Nanobody variants against an AsnC family transcriptional regulator

The target was an AsnC family transcriptional regulator from Alphaproteobacteria, possibly a single domain of the full protein. Its site was a mostly helical surface on which hydrophobic side chains lay among polar and charged ones.

Target sequence: MLKDDLRRILLDRVRTANPATYKGLADHLGLKPPQTIHRVTEALETLMAEDAAAGRPLLAALCVSRLEPGLPARGFFVAAEALGLFSGAPDGPEASAFHARELQRALDFYRRPGPDAS

Starting nanobody sequence: ELQLVESGGGLVQAGGSLTVSCAASGFLASTDNVGWSRQAPGKERELVAGIIGPSLLLYADTVKGRFTISRDNAKNTLYLQMNSLKPEDTAMYYCARITILGWDFNDNAYWGQGTQVTVSG

Predicted structure:
Amino acid sequence: MLKDDLRRILLDRVRTANPATYKGLADHLGLKPPQTIHRVTEALETLMAEDAAAGRPLLAALCVSRLEPGLPARGFFVAAEALGLFSGAPDGPEASAFHARELQRALDFYRRPGPDAS
Amino acid sequence: ELQLVESGGGLVQAGGSLTVSCAASGFLASTDNVGWSRQAPGKERELVAGIIGPSLLLYADTVKGRFTISRDNAKNTLYLQMNSLKPEDTAMYYCARITILGWDFNDNAYWGQGTQVTVSG
């Protein structure tokens, strides 16, 4: 499953504090046009739903539109709101603060020795 | 397995209205995210409108207040009602299963064939 490969990649990146772009993930997965970004975002949404249901931090927080300033696409915040994890404008200071908190939660949670977060 | 067929395109005068439809066959859950995109000649495809989850509606700024997306789950049909049409709305219109995360990306691969909307005047 593409989402399982993506989870494995994101687990490695969170453990090294190494965010990735959506295109960078598509490239790492070996995806070729067409629909490369759509296939990545579909898998990321599945991961968001799985993490939320399990009470785990969102690994999708490691995926950003650009490495500088290192923020996710606006759709990340819309999806988080649909999951009941966020409330606010998807492009305002509430979104940035939520992302910073969620990223730190992921770094703390997934770098611990112990149960696999997959 | 999932087949999306757009219809209802045509020639319309500026200021007029038109509804395009997208018939789905195969599996499409009532909670799947769906939307409309368009591609004008010489331009990249852009996402125009989406239905996200059960009830969240999203529109591109260029169409807000003029376009309405809706879905009839009993008929497996997605609609885009377009009012106050302008010549710059001229494009091939495509429906698709979409993602929320992909809303802002310019990835133009879609499942439908498209339906042409041409706005004159």

All structures and binding outcomes here were computed, with no measured affinities behind them. Residues are numbered sequentially along each chain, not by an antibody scheme. Each variant was made from, and compared with, the best design so far, called the reference.

The first variant changed the binder's glycine 102 to threonine, in CDR3. The starting design had no reliable placement on the target, so none of its residues had assignable contacts. With this substitution made, the binder was predicted to bind worse. It too lacked a dependable pose, leaving the cause open.

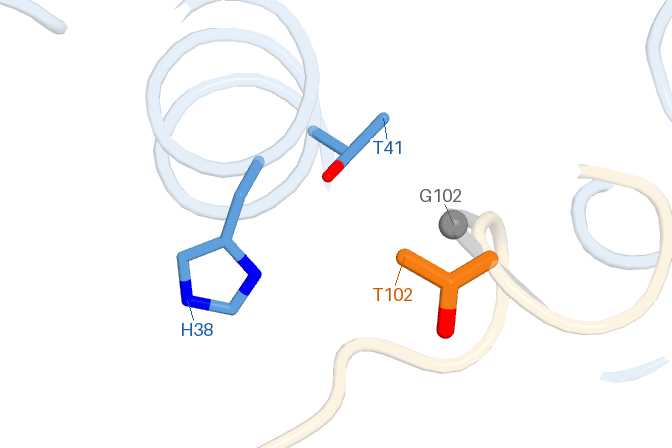
Glycine 102 to threonine near target His38 and Thr41, with the old residue in gray, the new in orange and the target's in blue. Throughout, dashed lines are the polar contacts of just the one model drawn; the text counts only contacts that most of the models share.

Next came threonine 99 to asparagine, in the same loop. On this prediction, the substitution made binding weaker. Asparagine is polar too but lacks threonine's branched shape; without a settled pose, that difference could not be tied to a contact.

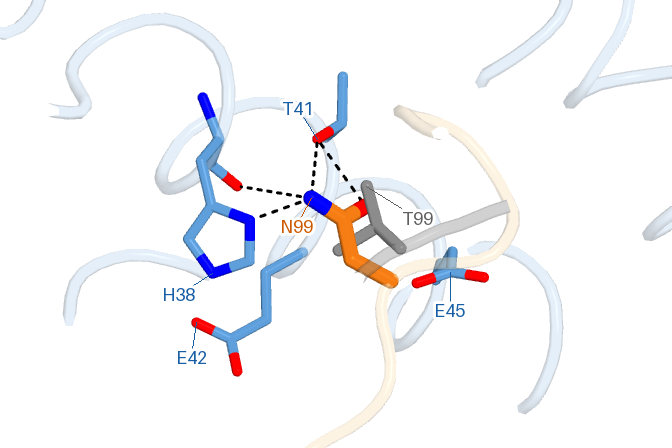
Threonine 99 to asparagine, with target His38, Thr41, Glu42 and Glu45.

When the binder took on leucine 101 to aspartate, the computed result was a loss of binding. A hydrophobic side chain had given way to a short acid, though its surroundings remained uncertain.

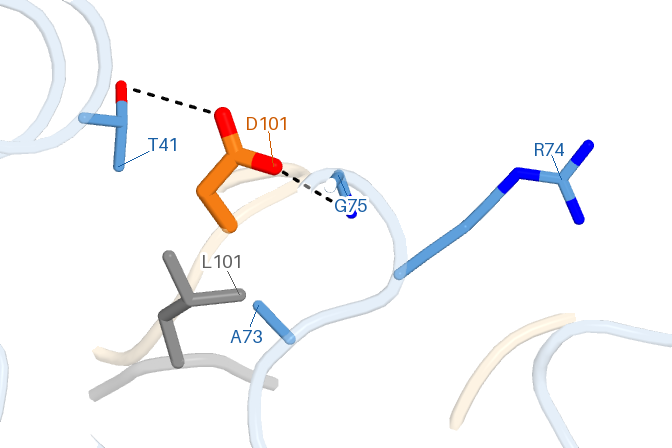
Leucine 101 to aspartate, the old binder overlaid on the new pose, with target Thr41, Ala73, Arg74 and Gly75.

With isoleucine 98 to arginine, the binder was predicted to rank about level with the reference. No trustworthy pose emerged to explain why a charge was tolerated, and isoleucine stayed.

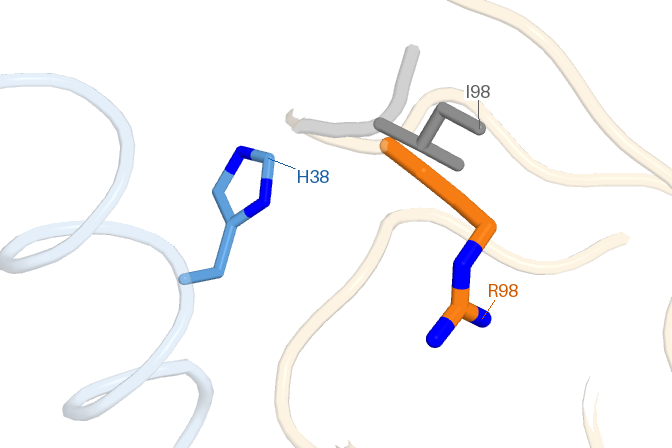
Isoleucine 98 to arginine, with target His38.

Another variant changed threonine 99 to arginine. Its modelled grip on the target loosened. The placement was still unresolved, but neither an amide nor a long basic side chain had matched threonine.

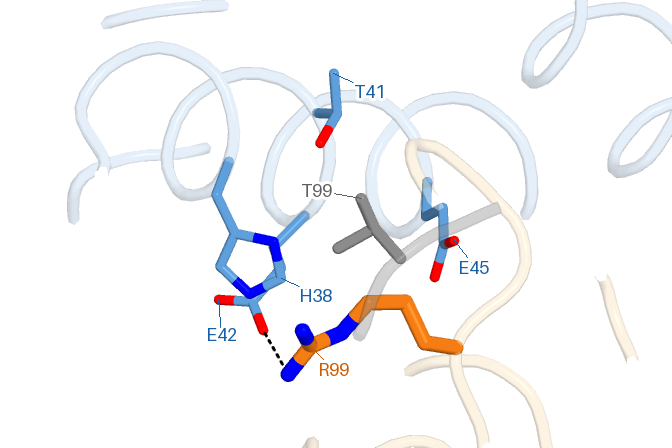
Threonine 99 to arginine, with target His38, Thr41, Glu42 and Glu45.

After a change of leucine 101 to serine, the binder was expected to bind worse. No contacts could be trusted, but since serine is neutral, charge alone seemed unlikely to explain the losses at this position.

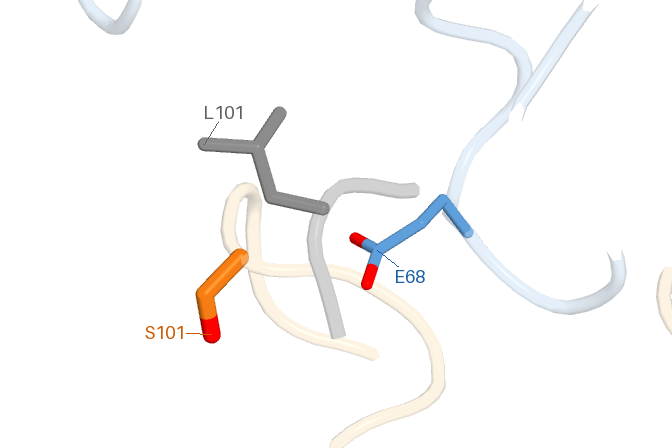
Leucine 101 to serine, the old binder overlaid on the new pose, with target Glu68.

Changing leucine 101 to arginine made predicted binding weaker, again without a clear pose. Acidic, neutral polar and basic replacements had all fallen short, suggesting that leucine's hydrophobic character mattered.

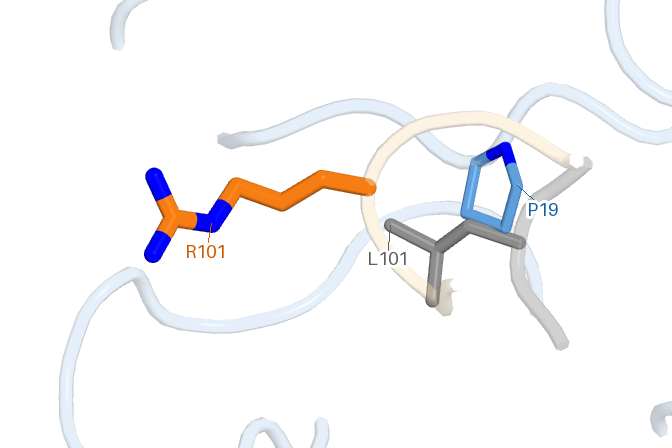
Leucine 101 to arginine, the old binder overlaid on the new pose, with target Pro19.

The binder then took on isoleucine 100 to alanine. The result was a large improvement in computed binding, and this variant became the reference. It had a well-defined pose, in which Ala100 lay against target Val78 and Ala79 and its backbone hydrogen-bonded to target Glu45. A methyl group probably fitted against that helix where the bulkier isoleucine had kept the loop from seating.

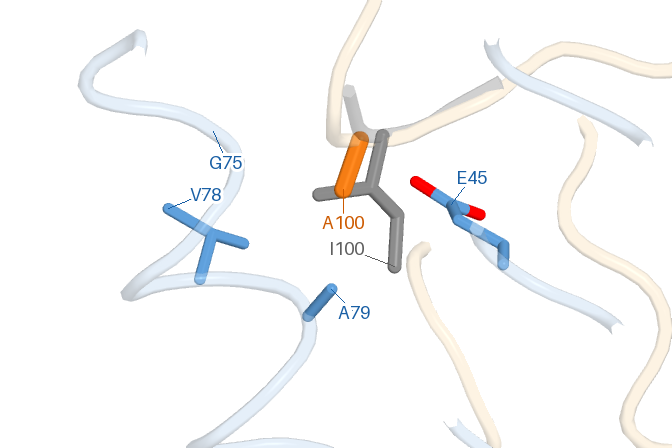
Isoleucine 100 to alanine, with target Glu45, Gly75, Val78 and Ala79.

The next variant combined glycine 102 to valine with aspartate 107 to tyrosine. Gly102 had only grazed target Thr41, while Asp107 had hydrogen-bonded to target Thr36 and rested on Ile37. The pair ranked far below the reference in predicted binding, and the pose became unreliable. Crowding at position 102 would fit the earlier threonine result, but the two substitutions could not be separated.

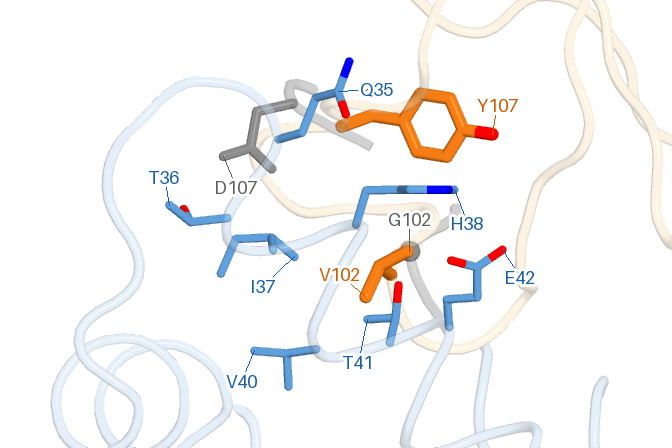
Glycine 102 to valine and aspartate 107 to tyrosine, overlaid on the earlier pose, with target Thr36, Ile37, His38 and Thr41.

Threonine 99 to asparagine was then tried in the Ala100 background, where Thr99 hydrogen-bonded to target Thr41 and nestled against Thr41, Glu42 and Glu45. The modelled grip loosened sharply, and no dependable pose remained. Asparagine presumably could not reproduce threonine's combination of compact packing and a well-placed hydroxyl.

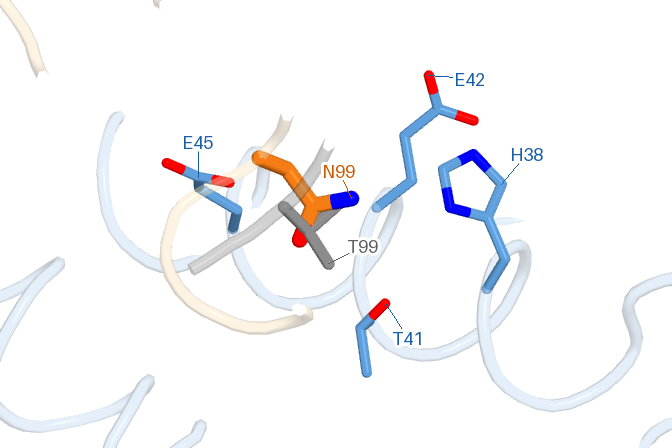
Threonine 99 to asparagine, beside target His38, Thr41, Glu42 and Glu45.

Leucine 101 to proline followed. Leu101 had sat among target Tyr22, Thr41, Leu44, Glu45, Gly75 and Phe76, with its backbone hydrogen-bonded to Glu45. With proline there, the binder was predicted to bind far worse and could no longer be placed reliably. Like the polar replacements, proline probably failed to fill this largely hydrophobic pocket; it also restricts the backbone and has no amide hydrogen to donate.

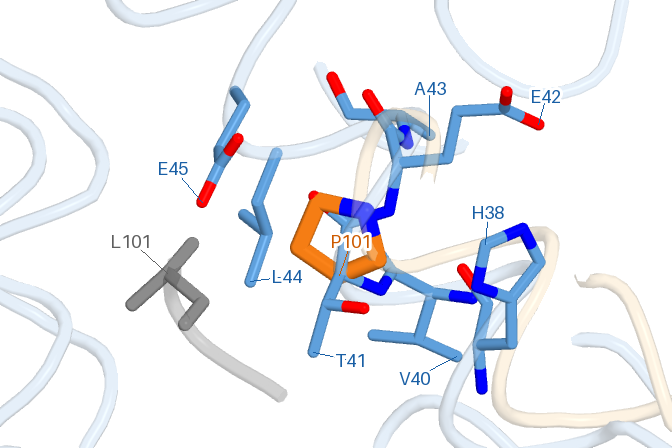
Leucine 101 to proline, overlaid on the earlier pose, with target residues including Thr41, Leu44 and Glu45.

In CDR2, leucine 56 to isoleucine altered a residue that had leaned on target Glu81. On this prediction, binding became stronger, and the variant took over as the reference. Ile56 reached target Val78 and Ala82 as well as Glu81, and the binder's Ala100 gained contact with target Gly75. Branching closer to the backbone may have matched this helix face better.

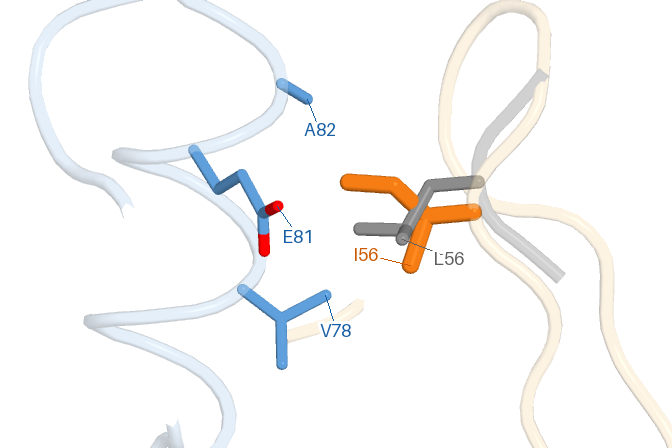
Leucine 56 to isoleucine, with target Val78, Glu81 and Ala82.

Aspartate 107 to valine came together with asparagine 108 to leucine. In the current reference, Asp107 touched target Ile37 and His38 and hydrogen-bonded to the backbone of His38, while Asn108 only brushed target Gln35 and His38. The result was an improvement in predicted binding, and both were carried forward. Val107 rested on His38 without the hydrogen bond, and Leu108 remained peripheral. These contacts did not explain the gain, and neither substitution could be credited alone.

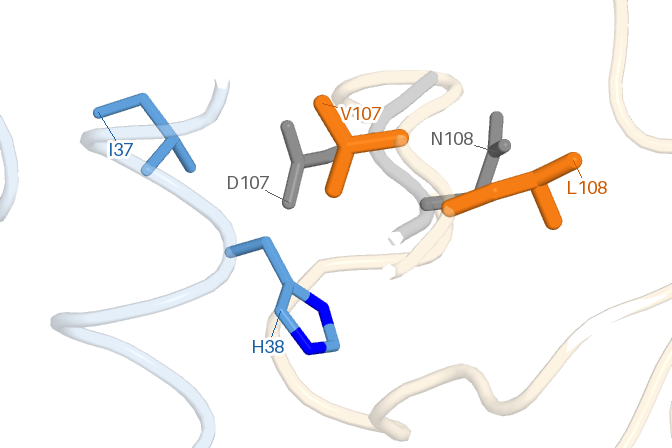
Aspartate 107 to valine and asparagine 108 to leucine, with target Ile37 and His38.

Isoleucine 56 to lysine was paired with valine 107 to aspartate. Ile56 now lay against target Glu81 and Ala82, and Val107 against target His38. With both substitutions, the binder was computed to rank far below the reference. Yet Lys56 formed a salt bridge with target Glu81 and touched Val78, while Asp107 contacted target Ile37 and hydrogen-bonded to its backbone. The binder's Asp104 also gained a hydrogen bond to the backbone of target Arg74, and its Phe105 reached target Ala73. The new bonds may not have repaid the cost of stripping water from the added charges, though either substitution could have been responsible.

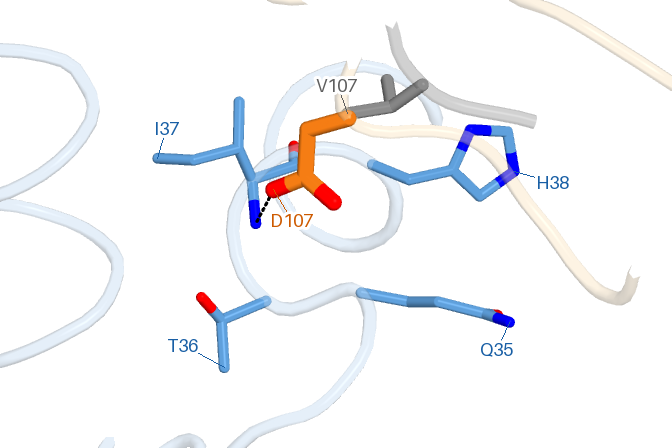
Valine 107 to aspartate, with target Gln35, Thr36, Ile37 and His38.

Isoleucine 98 to leucine changed a residue that scarcely reached target His38. The predicted grip loosened. Leu98 was just as marginal against His38, and the binder's Asp104 gained a hydrogen bond to the backbone of target Arg74, so the contacts offered no explanation for the loss.

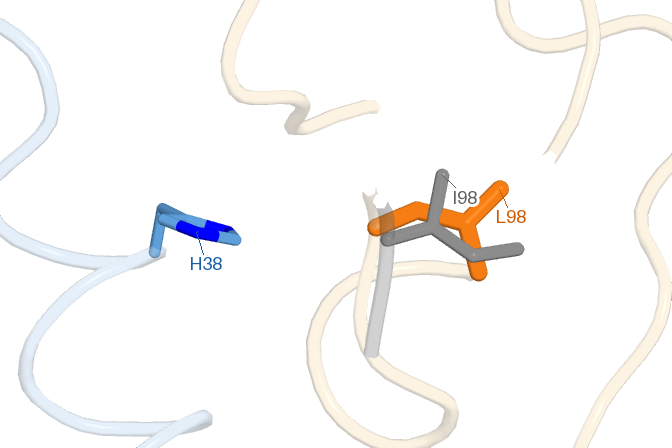
Isoleucine 98 to leucine, with target His38.

Threonine 99 to valine replaced the residue that hydrogen-bonded to target Thr41 and lay against Thr41, Glu42 and Glu45. With this change, the binder was expected to bind worse. Valine kept the packing but lost the hydrogen bond. Nearby, the binder's Ala100 lost target Gly75 and Val78, its Leu101 traded target Tyr22 for Met48, and its Asp104 and Phe105 picked up the target's Arg74 backbone and Ala73, respectively. Since valine is nearly the same shape as threonine, the hydroxyl probably helped hold the loop in register.

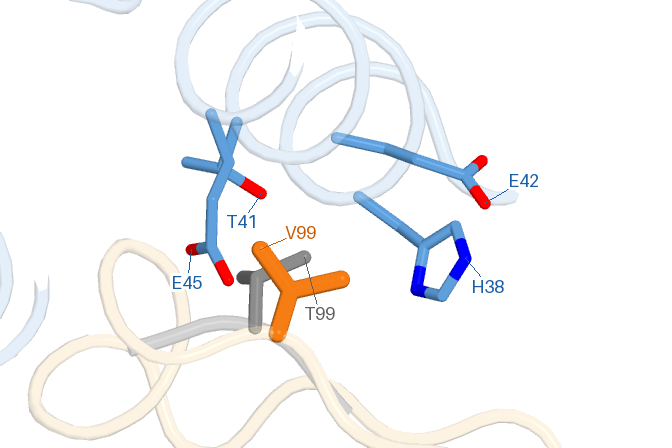
Threonine 99 to valine, with target His38, Thr41, Glu42 and Glu45.

Asparagine 33 to isoleucine, in CDR1, was combined with glycine 102 to aspartate. Asn33 had hydrogen-bonded to target Glu45, and Gly102 had skimmed target Thr41. On this prediction, the pair made binding far weaker, with no reliable pose. Losing the hydrogen bond, adding an acid near an acidic helix, or crowding the loop could each have contributed.

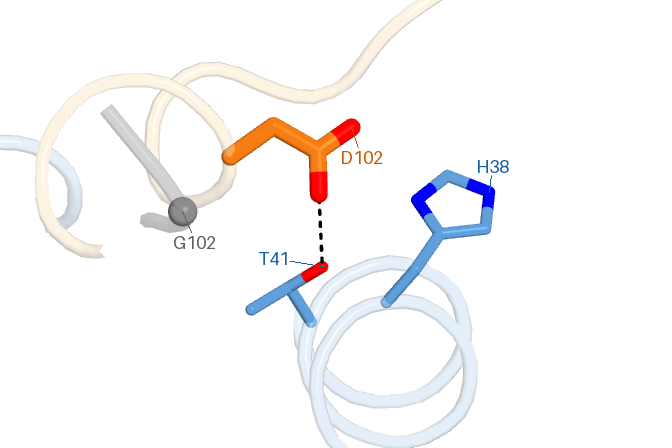
Glycine 102 to aspartate, with target His38 and Thr41.

The best design overall carried leucine 56 to isoleucine, isoleucine 100 to alanine, aspartate 107 to valine and asparagine 108 to leucine. It was predicted to bind far better than the start, with a confidently modelled interface.

Final sequence: ELQLVESGGGLVQAGGSLTVSCAASGFLASTDNVGWSRQAPGKERELVAGIIGPSILLYADTVKGRFTISRDNAKNTLYLQMNSLKPEDTAMYYCARITALGWDFNVLAYWGQGTQVTVSG

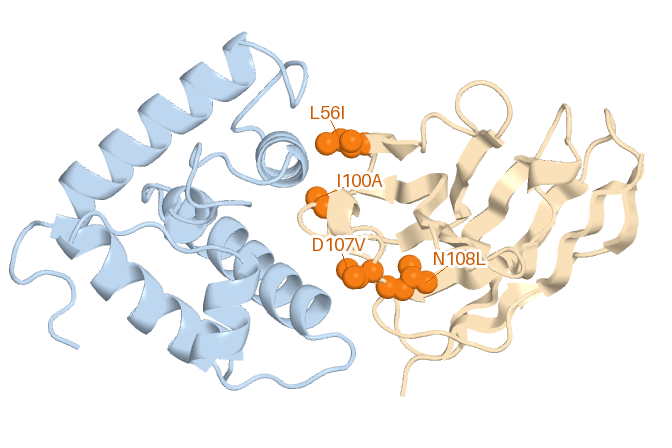
The final complex, with the target pale blue, the binder pale orange and side chains that differ from the start as orange spheres.

The predictions favored a binder whose CDR3 sat closely against the target's helices. At its centre were Thr99, offering a hydroxyl to target Thr41; a small Ala100 against target Gly75, Val78 and Ala79; and a hydrophobic Leu101 reaching target Tyr22, Leu44 and Phe76. Target Glu45 tied this region together through hydrogen bonds to the binder's Asn33 and its backbone at positions 100 and 101.

Around that centre, the models favored nonpolar side chains: Ile56 against target Glu81 and Ala82, and Val107 with Leu108, as a pair, near target His38. Other binder contacts were never varied, including Ile52 and Leu58 on target Val78, Asp104 in a salt bridge with target Arg74, Phe105 on target Tyr22 and Ile37, and Ala109 at target Gln35 and His38.

The predictions argued against bulk at binder position 100, polar residues or proline at 101, leucine at 98, replacing Thr99, and charges at 56 and 107 together. They also favored keeping Gly102, although only threonine was tested there on its own.